Side-chain chemistry of a minibinder against an SMI1/KNR4 family protein

A surface that mixes exposed hydrophobic groups with carboxylates poses a chemical problem: a binder must cover the former without stripping water from the latter and leaving their charges unpaired. The site considered here, on an SMI1/KNR4 family protein from Bacillota, is such a surface, formed largely by loops. The binder has 86 residues and approaches it with two helices joined by a loop.

Target sequence: MWKLKILDLNKDSLFAKLNPPATETQIYKVSSTLKVEIPDELESLLKEVNGDGATFLSTEQIIRDNLFLRELEDFMPLDVFLFFAENGCGDYFGYSIRKNGEIDNNIFMWDHESDSRKWVAQGLDQFIERRKSEEI

Starting binder: GRREELKVLRQFVQLEGEFQRRMARQKNRFERDQRNLRENPGYAPEAKMKLARYFYIRDTAATKRTYARVRARLQGDLAEARRNNS

Co-folded model of the target and the binder:
Amino acid sequence: MWKLKILDLNKDSLFAKLNPPATETQIYKVSSTLKVEIPDELESLLKEVNGDGATFLSTEQIIRDNLFLRELEDFMPLDVFLFFAENGCGDYFGYSIRKNGEIDNNIFMWDHESDSRKWVAQGLDQFIERRKSEEI
Amino acid sequence: GRREELKVLRQFVQLEGEFQRRMARQKNRFERDQRNLRENPGYAPEAKMKLARYFYIRDTAATKRTYARVRARLQGDLAEARRNNS
């Protein structure tokens, strides 16, 4: 259950709040607006918790932040990621989008200060575990 | 009861402290980012300035929204605790 893992990740935060599950319409709006298919595991997570006010972005935040980042001109292209989480320091975590538009479960961190793109996890289970241990 | 009322009042103090810390951190980060970009622009300075402003506006708005929501909940909890003190 993604919800239980997110509760554990946020157990000491007064400001974190697990939002209600995303609706089918909200999830469809992400894929239709950003022109990507949402990975099954991310869709499953969003259907349990639509953003947690901390690490994971809500569907609305995913749309807004990805569109904003895609419009930045002087970085290397950022439309090669579907960003779904952040670290609170201005860096984003996203799935890489392959040339054919498909998304595998490889998760990268974009460091906004250096424009570096570092692999940090394969799949949400590993991502959450590494966030909890502060590896990433 | 009185114990419950005191518990809620402690949560108000914690909320105010956390709010002030978050607002200060966000302001300090924005001011530092602006200073660094002005003094040492480096890579992609205009894009980084847009990003810094985007984060500041987004994060302060979210912090204020969360503060208002939690404060309203605590006000309700306090009223309930006070009704139960009779």
């Amino acid at each position: 259950m993604w919800k239980l893992k997110i509760l554990d990740l946020n157990k000491d935060s007064l400001f974190a709040k697990l939002n209600p599950p995303a609706t089918e319409t909200q999830i469809y709006k992400v894929s239709s607006t950003l022109k990507v298919e949402i990975p099954d595991e991310l869709e499953s997570l969003l259907k349990e918790v639509n953003g947690d006010g901390a690490t994971f972005l809500s569907t609305e935040q995913i749309i807004r932040d990805n569109l904003f980042l895609r419009e930045l001109e002087d970085f290397m292209p950022l439309d090669v990621f579907l960003f779904f989480a952040e670290n609170g320091c201005g860096d984003y975590f996203g799935y890489s989008i392959r040339k054919n538009g498909e998304i595998d479960n490889n998760i990268f961190m974009w460091d906004h200060e250096s424009d570096s793109r570092k692999w940090v996890a394969q799949g949400l289970d590993q991502f959450i575990e590494r966030r909890k241990s502060e590896e990433i | 009861g009185r114990r419950e009322e005191l518990k809620v009042l402690r949560q108000f103090v914690q909320l105010e402290g956390e709010f002030q810390r978050r607002m200060a951190r966000q302001k300090n980060r924005f001011e530092r980012d602006q200073r660094n970009l002005r003094e040492n622009p480096g890579y992609a300075p205009e894009a980084k300035m847009k990003l810094a402003r985007y984060f500041y506006i987004r994060d302060t708005a979210a912090t204020k929204r969360t503060y208002a929501r939690v404060r309203a909940r605590l006000q309700g909890d306090l009223a309930e605790a006070r009704r139960n003190n009779s």

All structures and effects are computed rather than measured, with each effect obtained by comparing how well two predicted interfaces rate. Every variant is built on, and judged against, the best design so far, called the reference. Residues belong to the binder unless assigned to the target.

With p.Tyr43Arg + p.Arg58Lys, the modelled interaction gets weaker. In the loop, Tyr43 rests on target Phe75 and hydrogen-bonds to target Asp115 and the Asp74 backbone, whereas arginine only grazes Asp74. On helix 2, Arg58 bridges target Asp65 and Glu86 and hydrogen-bonds to target Tyr92; lysine, lacking the broad guanidinium group, keeps only the Glu86 salt bridge. Either change could be responsible.

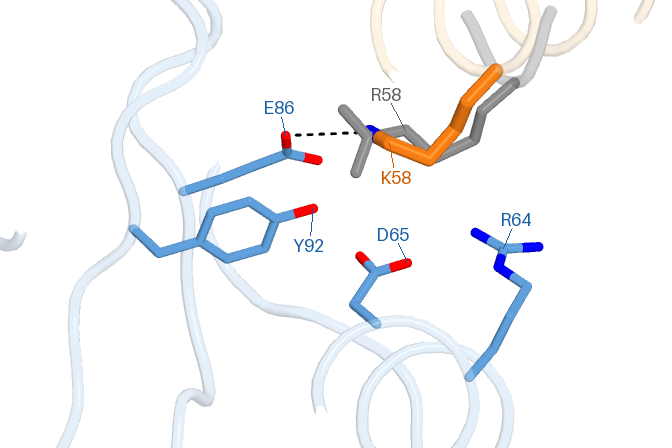
The p.Arg58Lys change near target Asp65, Glu86 and Tyr92, with the old side chain gray, the new one orange and target residues blue. Only one of the repeated predictions is pictured each time, with dashes for its possible hydrogen bonds; a bond that most other predictions lack is treated as absent in the text.

The variant p.Leu15Lys + p.Arg22Met leaves predicted binding about the same. Both helix 1 positions initially touch target Phe15. Lysine gives up that contact, but methionine maintains it, suggesting that Arg22 serves through its hydrocarbon stem more than its charge.

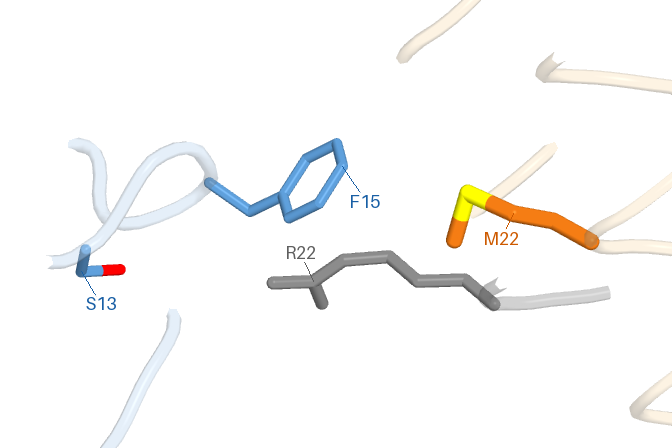
The p.Arg22Met change beside target Ser13 and Phe15.

For p.Arg22Ile + p.Pro45Ala + p.Met49Lys, no appreciable difference is predicted. Isoleucine also supplies a nonpolar surface for target Phe15, while positions 45 and 49 on helix 2 have no lasting target contact before or after.

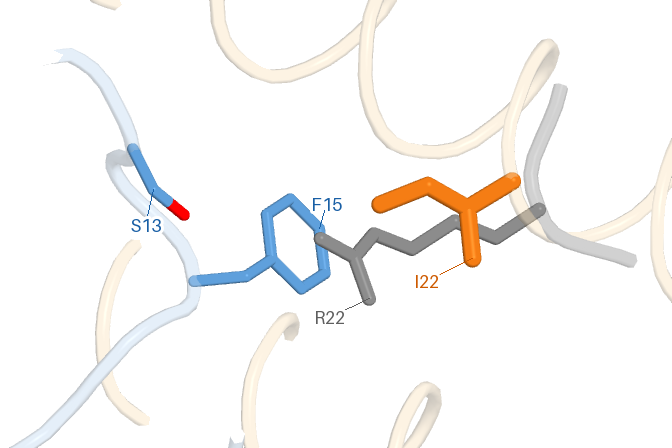
The p.Arg22Ile change beside target Ser13 and Phe15.

The helix 1 combination p.Glu18Asp + p.Phe19Tyr + p.Arg29Leu gives a predicted loss. Asp18 still meets target Phe15, and position 19 remains marginal. Arg29, however, lies against target Cys89 and hydrogen-bonds to the Gly88 and Cys89 backbone, which leucine cannot do. That is a plausible cause, although Leu15 also leaves target Phe15.

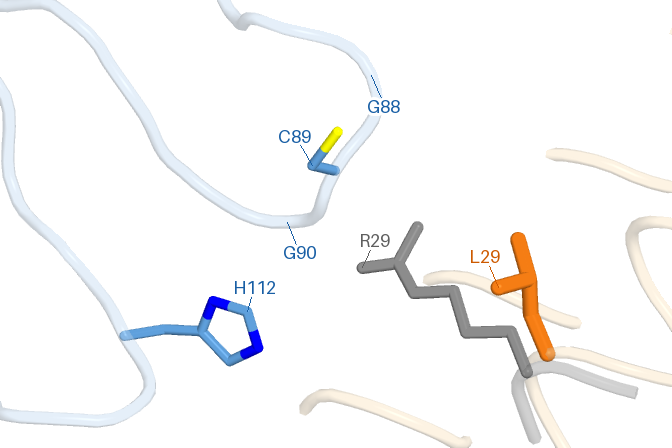
The p.Arg29Leu change near target Gly88, Cys89, Gly90 and His112.

A design carrying p.Gln14His + p.Leu51Val is expected to be a weaker binder. Histidine preserves the contact with target Leu14. On helix 2, Leu51 fits among target Phe68, Trp110 and His112; the shorter valine loses Phe68 and meets target Leu72 and Phe75 instead, perhaps filling this hydrophobic patch less well. The starting design remains the reference.

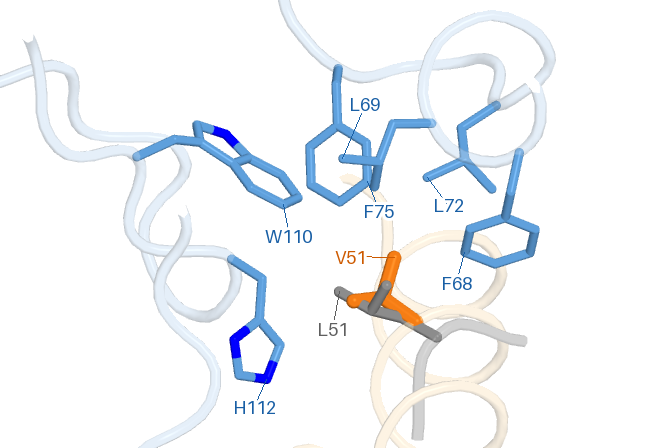
The p.Leu51Val change among target Phe68, Leu72, Phe75, Trp110 and His112.

The set p.Gln14Met + p.Arg29Ser + p.Lys48Asp produces a large predicted gain and becomes the reference. Each new side chain nevertheless does less. Met14 only brushes target Asp12 and Leu14, Ser29 touches target Cys89 without arginine's backbone hydrogen bonds, and Asp48 on helix 2 skims target Phe75 and gives up lysine's hold on target Glu113. The binder shifts, with Tyr43 leaving target Phe75 and Asp115, and Glu18 gaining hydrogen bonds to target Ser13 and the Leu14 backbone. The benefit may therefore lie in the new placement.

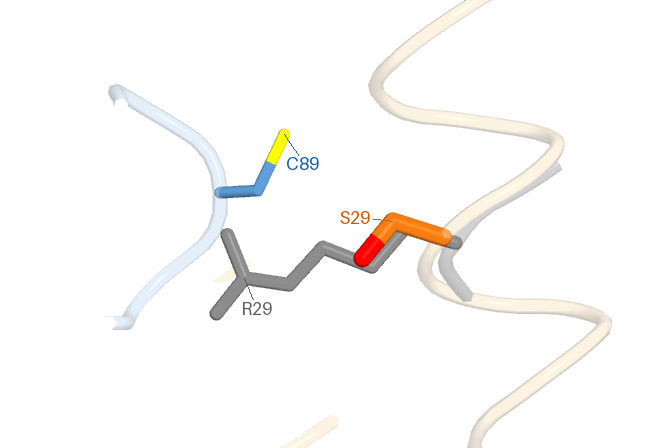
The p.Arg29Ser change beside target Cys89, with the old binder superposed on the new pose.

With p.Leu37Trp + p.Ala52Arg + p.Tyr67Gln, the predicted loss is large, and the binder can no longer be placed reliably. In the reference, Leu37 on helix 1 leans on target Glu113, while Ala52 and Tyr67 on helix 2 lie just within reach of target His112 and Phe15, respectively. Tryptophan or arginine might crowd the target's His112 loop, but no new contacts are available to test this.

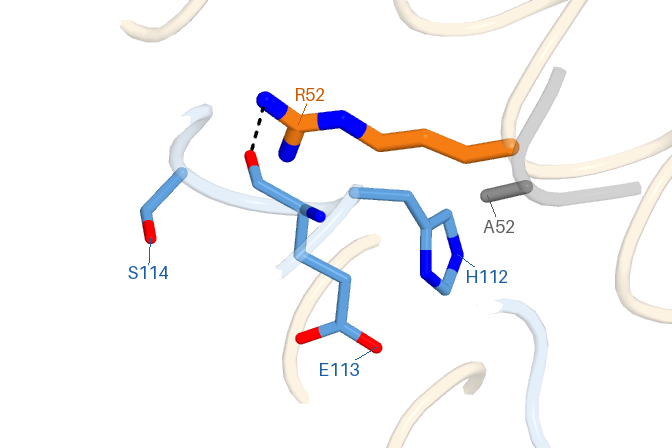
The p.Ala52Arg change near target His112, Glu113 and Ser114.

The modelled interaction becomes much weaker with p.Phe55Asn + p.Arg69Asp, leaving the binding mode uncertain. Phe55, on helix 2, sits among target Phe68, Gly90, Tyr92 and His112, a largely aromatic setting that a small amide would fill poorly. Further along the helix, Asp69 should relieve repulsion from target Lys17, so losing the ring is the likelier cause.

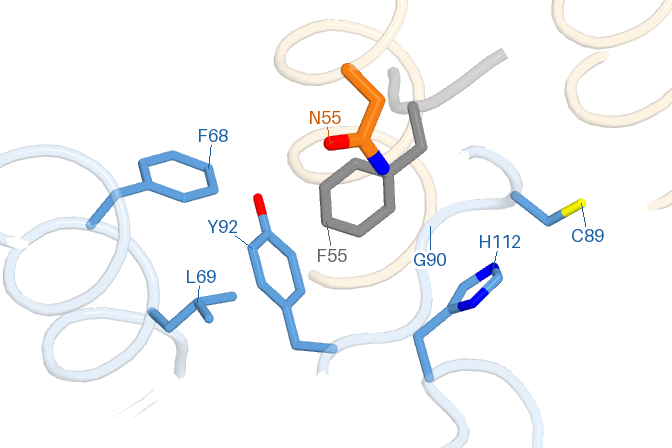
The p.Phe55Asn change among target Phe68, Gly90, Tyr92 and His112.

The pair p.Leu51Met + p.Val70Asp is expected to bind far more weakly, and yields no dependable arrangement. Leu51 contacts target Phe68, Leu72 and Phe75, and Val70 on helix 2 covers target Leu14. Methionine stays hydrophobic but alters the shape, while aspartate would press a charge against leucine. The latter seems more costly, though the effects are not separated.

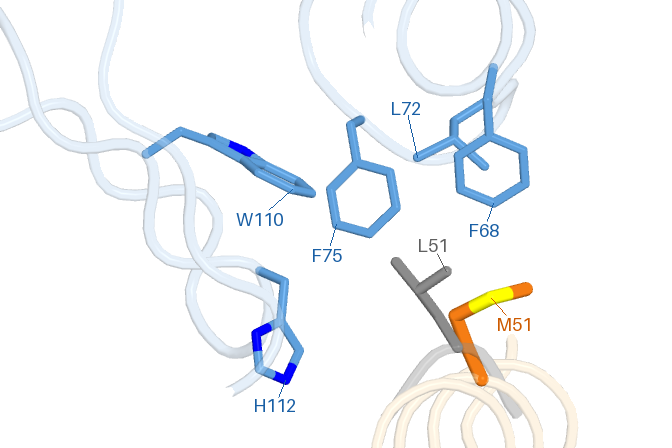
The p.Leu51Met change near target Phe68, Leu72 and Phe75, with the variant superposed on the earlier pose.

Applying p.Met14Gln + p.Ser29Arg makes the modelled interaction stronger, and this variant becomes the reference. Both are reversions, but they now act in the shifted pose. Gln14 rests against target Leu14 and hydrogen-bonds to the target's Asp12 backbone. Arg29 keeps the contact with target Cys89 and forms salt bridges with target Asp91 and Asp111, which serine cannot supply. Only Asp48 now differs from the start, isolating it as the source of the net predicted gain.

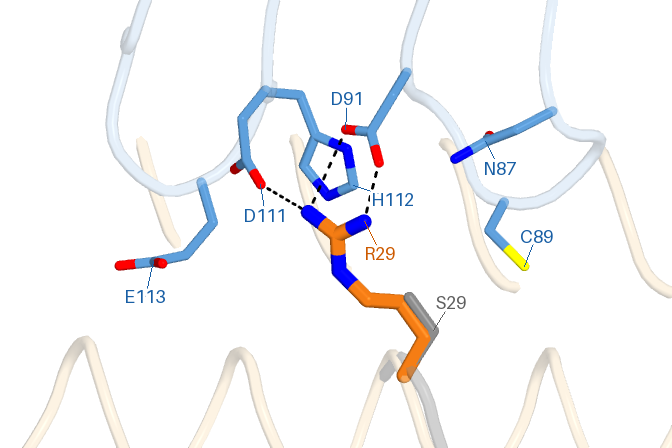
The p.Ser29Arg change near target Cys89, Asp91 and Asp111.

A large predicted loss follows p.Asp59Phe + p.Thr63Trp, with no trustworthy placement of the binder. On helix 2, Asp59 touches target Gly88 and hydrogen-bonds to the target's Gly90 backbone, despite the nearby charge of target Glu86; Thr63 adjoins target Phe15. Phenylalanine cannot provide that bond, and either ring may be too bulky here.

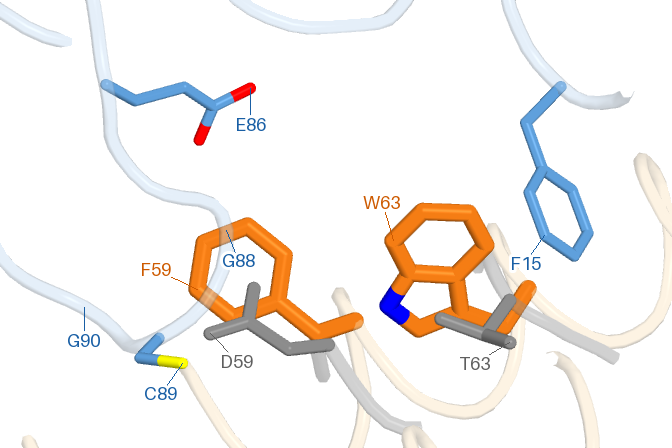
The p.Asp59Phe + p.Thr63Trp changes near target Phe15, Glu86, Gly88 and Gly90.

The changes p.Ala44Leu + p.Arg58Lys are roughly neutral for predicted binding. In the loop, leucine retains alanine's contact with target Asp74. Lys58 loses the salt bridge to target Glu86 and the hydrogen bond to target Tyr92, apparently at little cost. The earlier loss involving Lys58 may thus reflect Tyr43, or the bridge to target Asp65 that this reference already lacks.

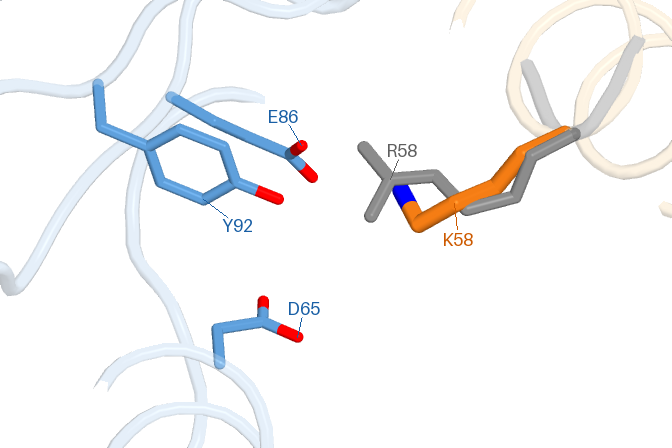
The p.Arg58Lys change near target Asp65, Glu86 and Tyr92.

With p.Ala52Glu + p.Tyr54Leu, the modelled interaction holds about steady. Glu52 reaches target His112 and hydrogen-bonds to it, while Leu54 on helix 2 loses tyrosine's contact with target Phe68. These effects may cancel, or both may be small. Position 52 can evidently accommodate more than alanine.

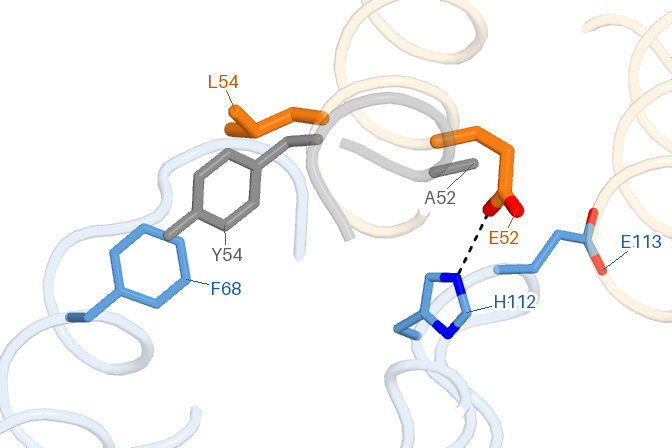
The p.Ala52Glu + p.Tyr54Leu changes near target Phe68, His112 and Glu113.

Predicted binding scarcely moves for p.Arg22Ile + p.Gly76Ala. Isoleucine again substitutes for the arginine stem against target Phe15, and position 76 on helix 2 stays outside the interface.

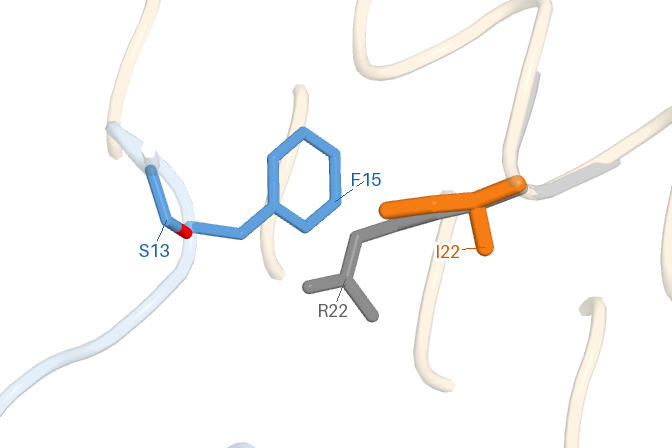
The p.Arg22Ile change next to target Ser13 and Phe15.

The variant p.Arg29Met + p.Val70Gln is expected to be a much weaker binder. Methionine touches target Cys89 and His112 but cannot pair with target Asp91 and Asp111. Glutamine trades valine's nonpolar contact with target Leu14 for a hydrogen bond to its backbone, and Glu18 loses its bond to the target's Phe15 backbone. Since a design with Ser29 fares well without those salt bridges, position 70 probably shares the responsibility.

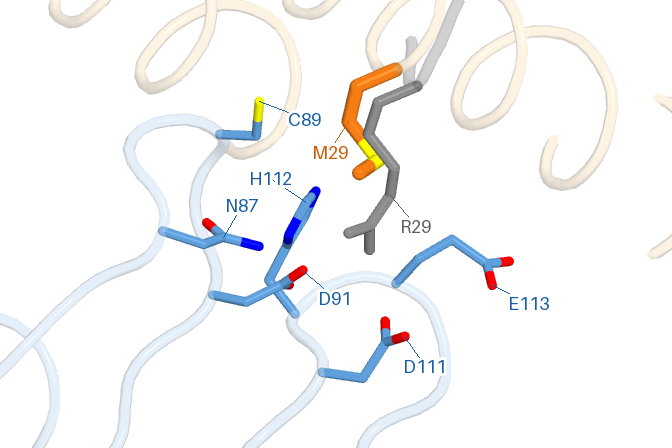
The p.Arg29Met change near target Cys89, Asp91, Asp111 and His112.

Introducing p.Gln11Asn + p.Gln14Lys + p.Ala47Glu brings no clear predicted gain or loss. On helix 1, Asn11 makes fuller contact with target Leu14, and Lys14 lies against target Asp12 and Leu14 without glutamine's backbone hydrogen bond. On helix 2, Glu47 retains only a faint contact with target Asp74. These positions appear tolerant.

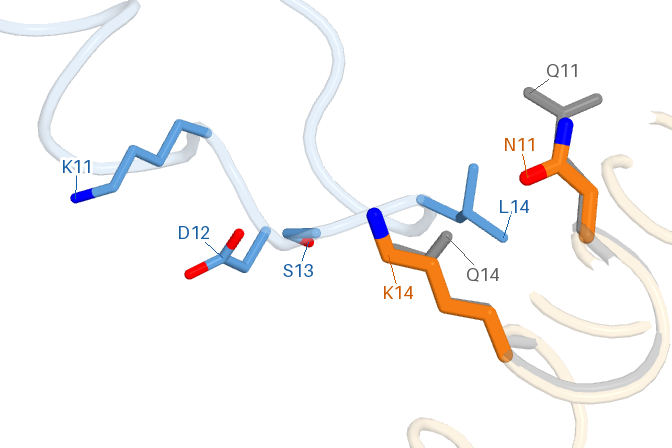
The p.Gln14Lys and p.Gln11Asn changes near target Asp12, Ser13 and Leu14.

The best design overall is the reference obtained with p.Met14Gln + p.Ser29Arg. It differs from the start only by p.Lys48Asp, yet has a confidently modelled interface and is expected to be a far stronger binder. Asp48 has no persistent target contact, so local interactions do not explain this; removing lysine may simply let the helices settle differently.

Final binder: GRREELKVLRQFVQLEGEFQRRMARQKNRFERDQRNLRENPGYAPEADMKLARYFYIRDTAATKRTYARVRARLQGDLAEARRNNS

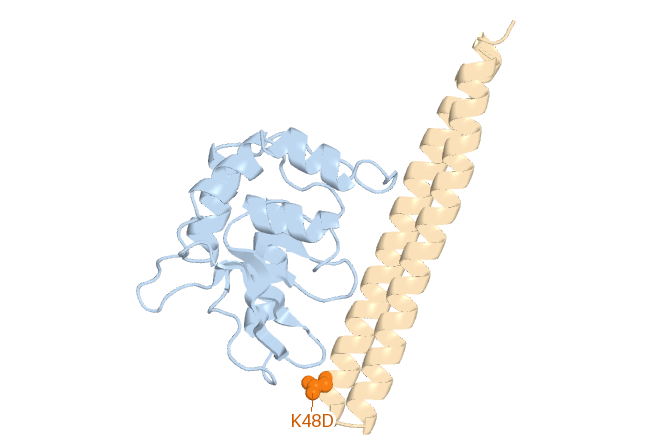
The final complex, with the target pale blue, the binder pale orange and the side chain that differs from the start shown as orange spheres.

For this target, the predictions favor aspartate over lysine at position 48, together with nonpolar cover for the exposed hydrophobic groups: Leu51 and Phe55 around target Phe68, Val70 on target Leu14, and a hydrocarbon stem or nonpolar side chain at position 22 against target Phe15. They favor arginine at position 29, facing target Asp91 and Asp111, and retaining Glu18 and Asp59 as hydrogen-bond partners for the target's loop backbone. Positions 11, 14, 22, 44 and 47 allow variation. Best avoided are polar residues at 55 and 70, valine or methionine at 51, nonpolar residues at 29, large rings at 37, 59 and 63, and arginine at 52, although each of these cautions rests on changes made in combination.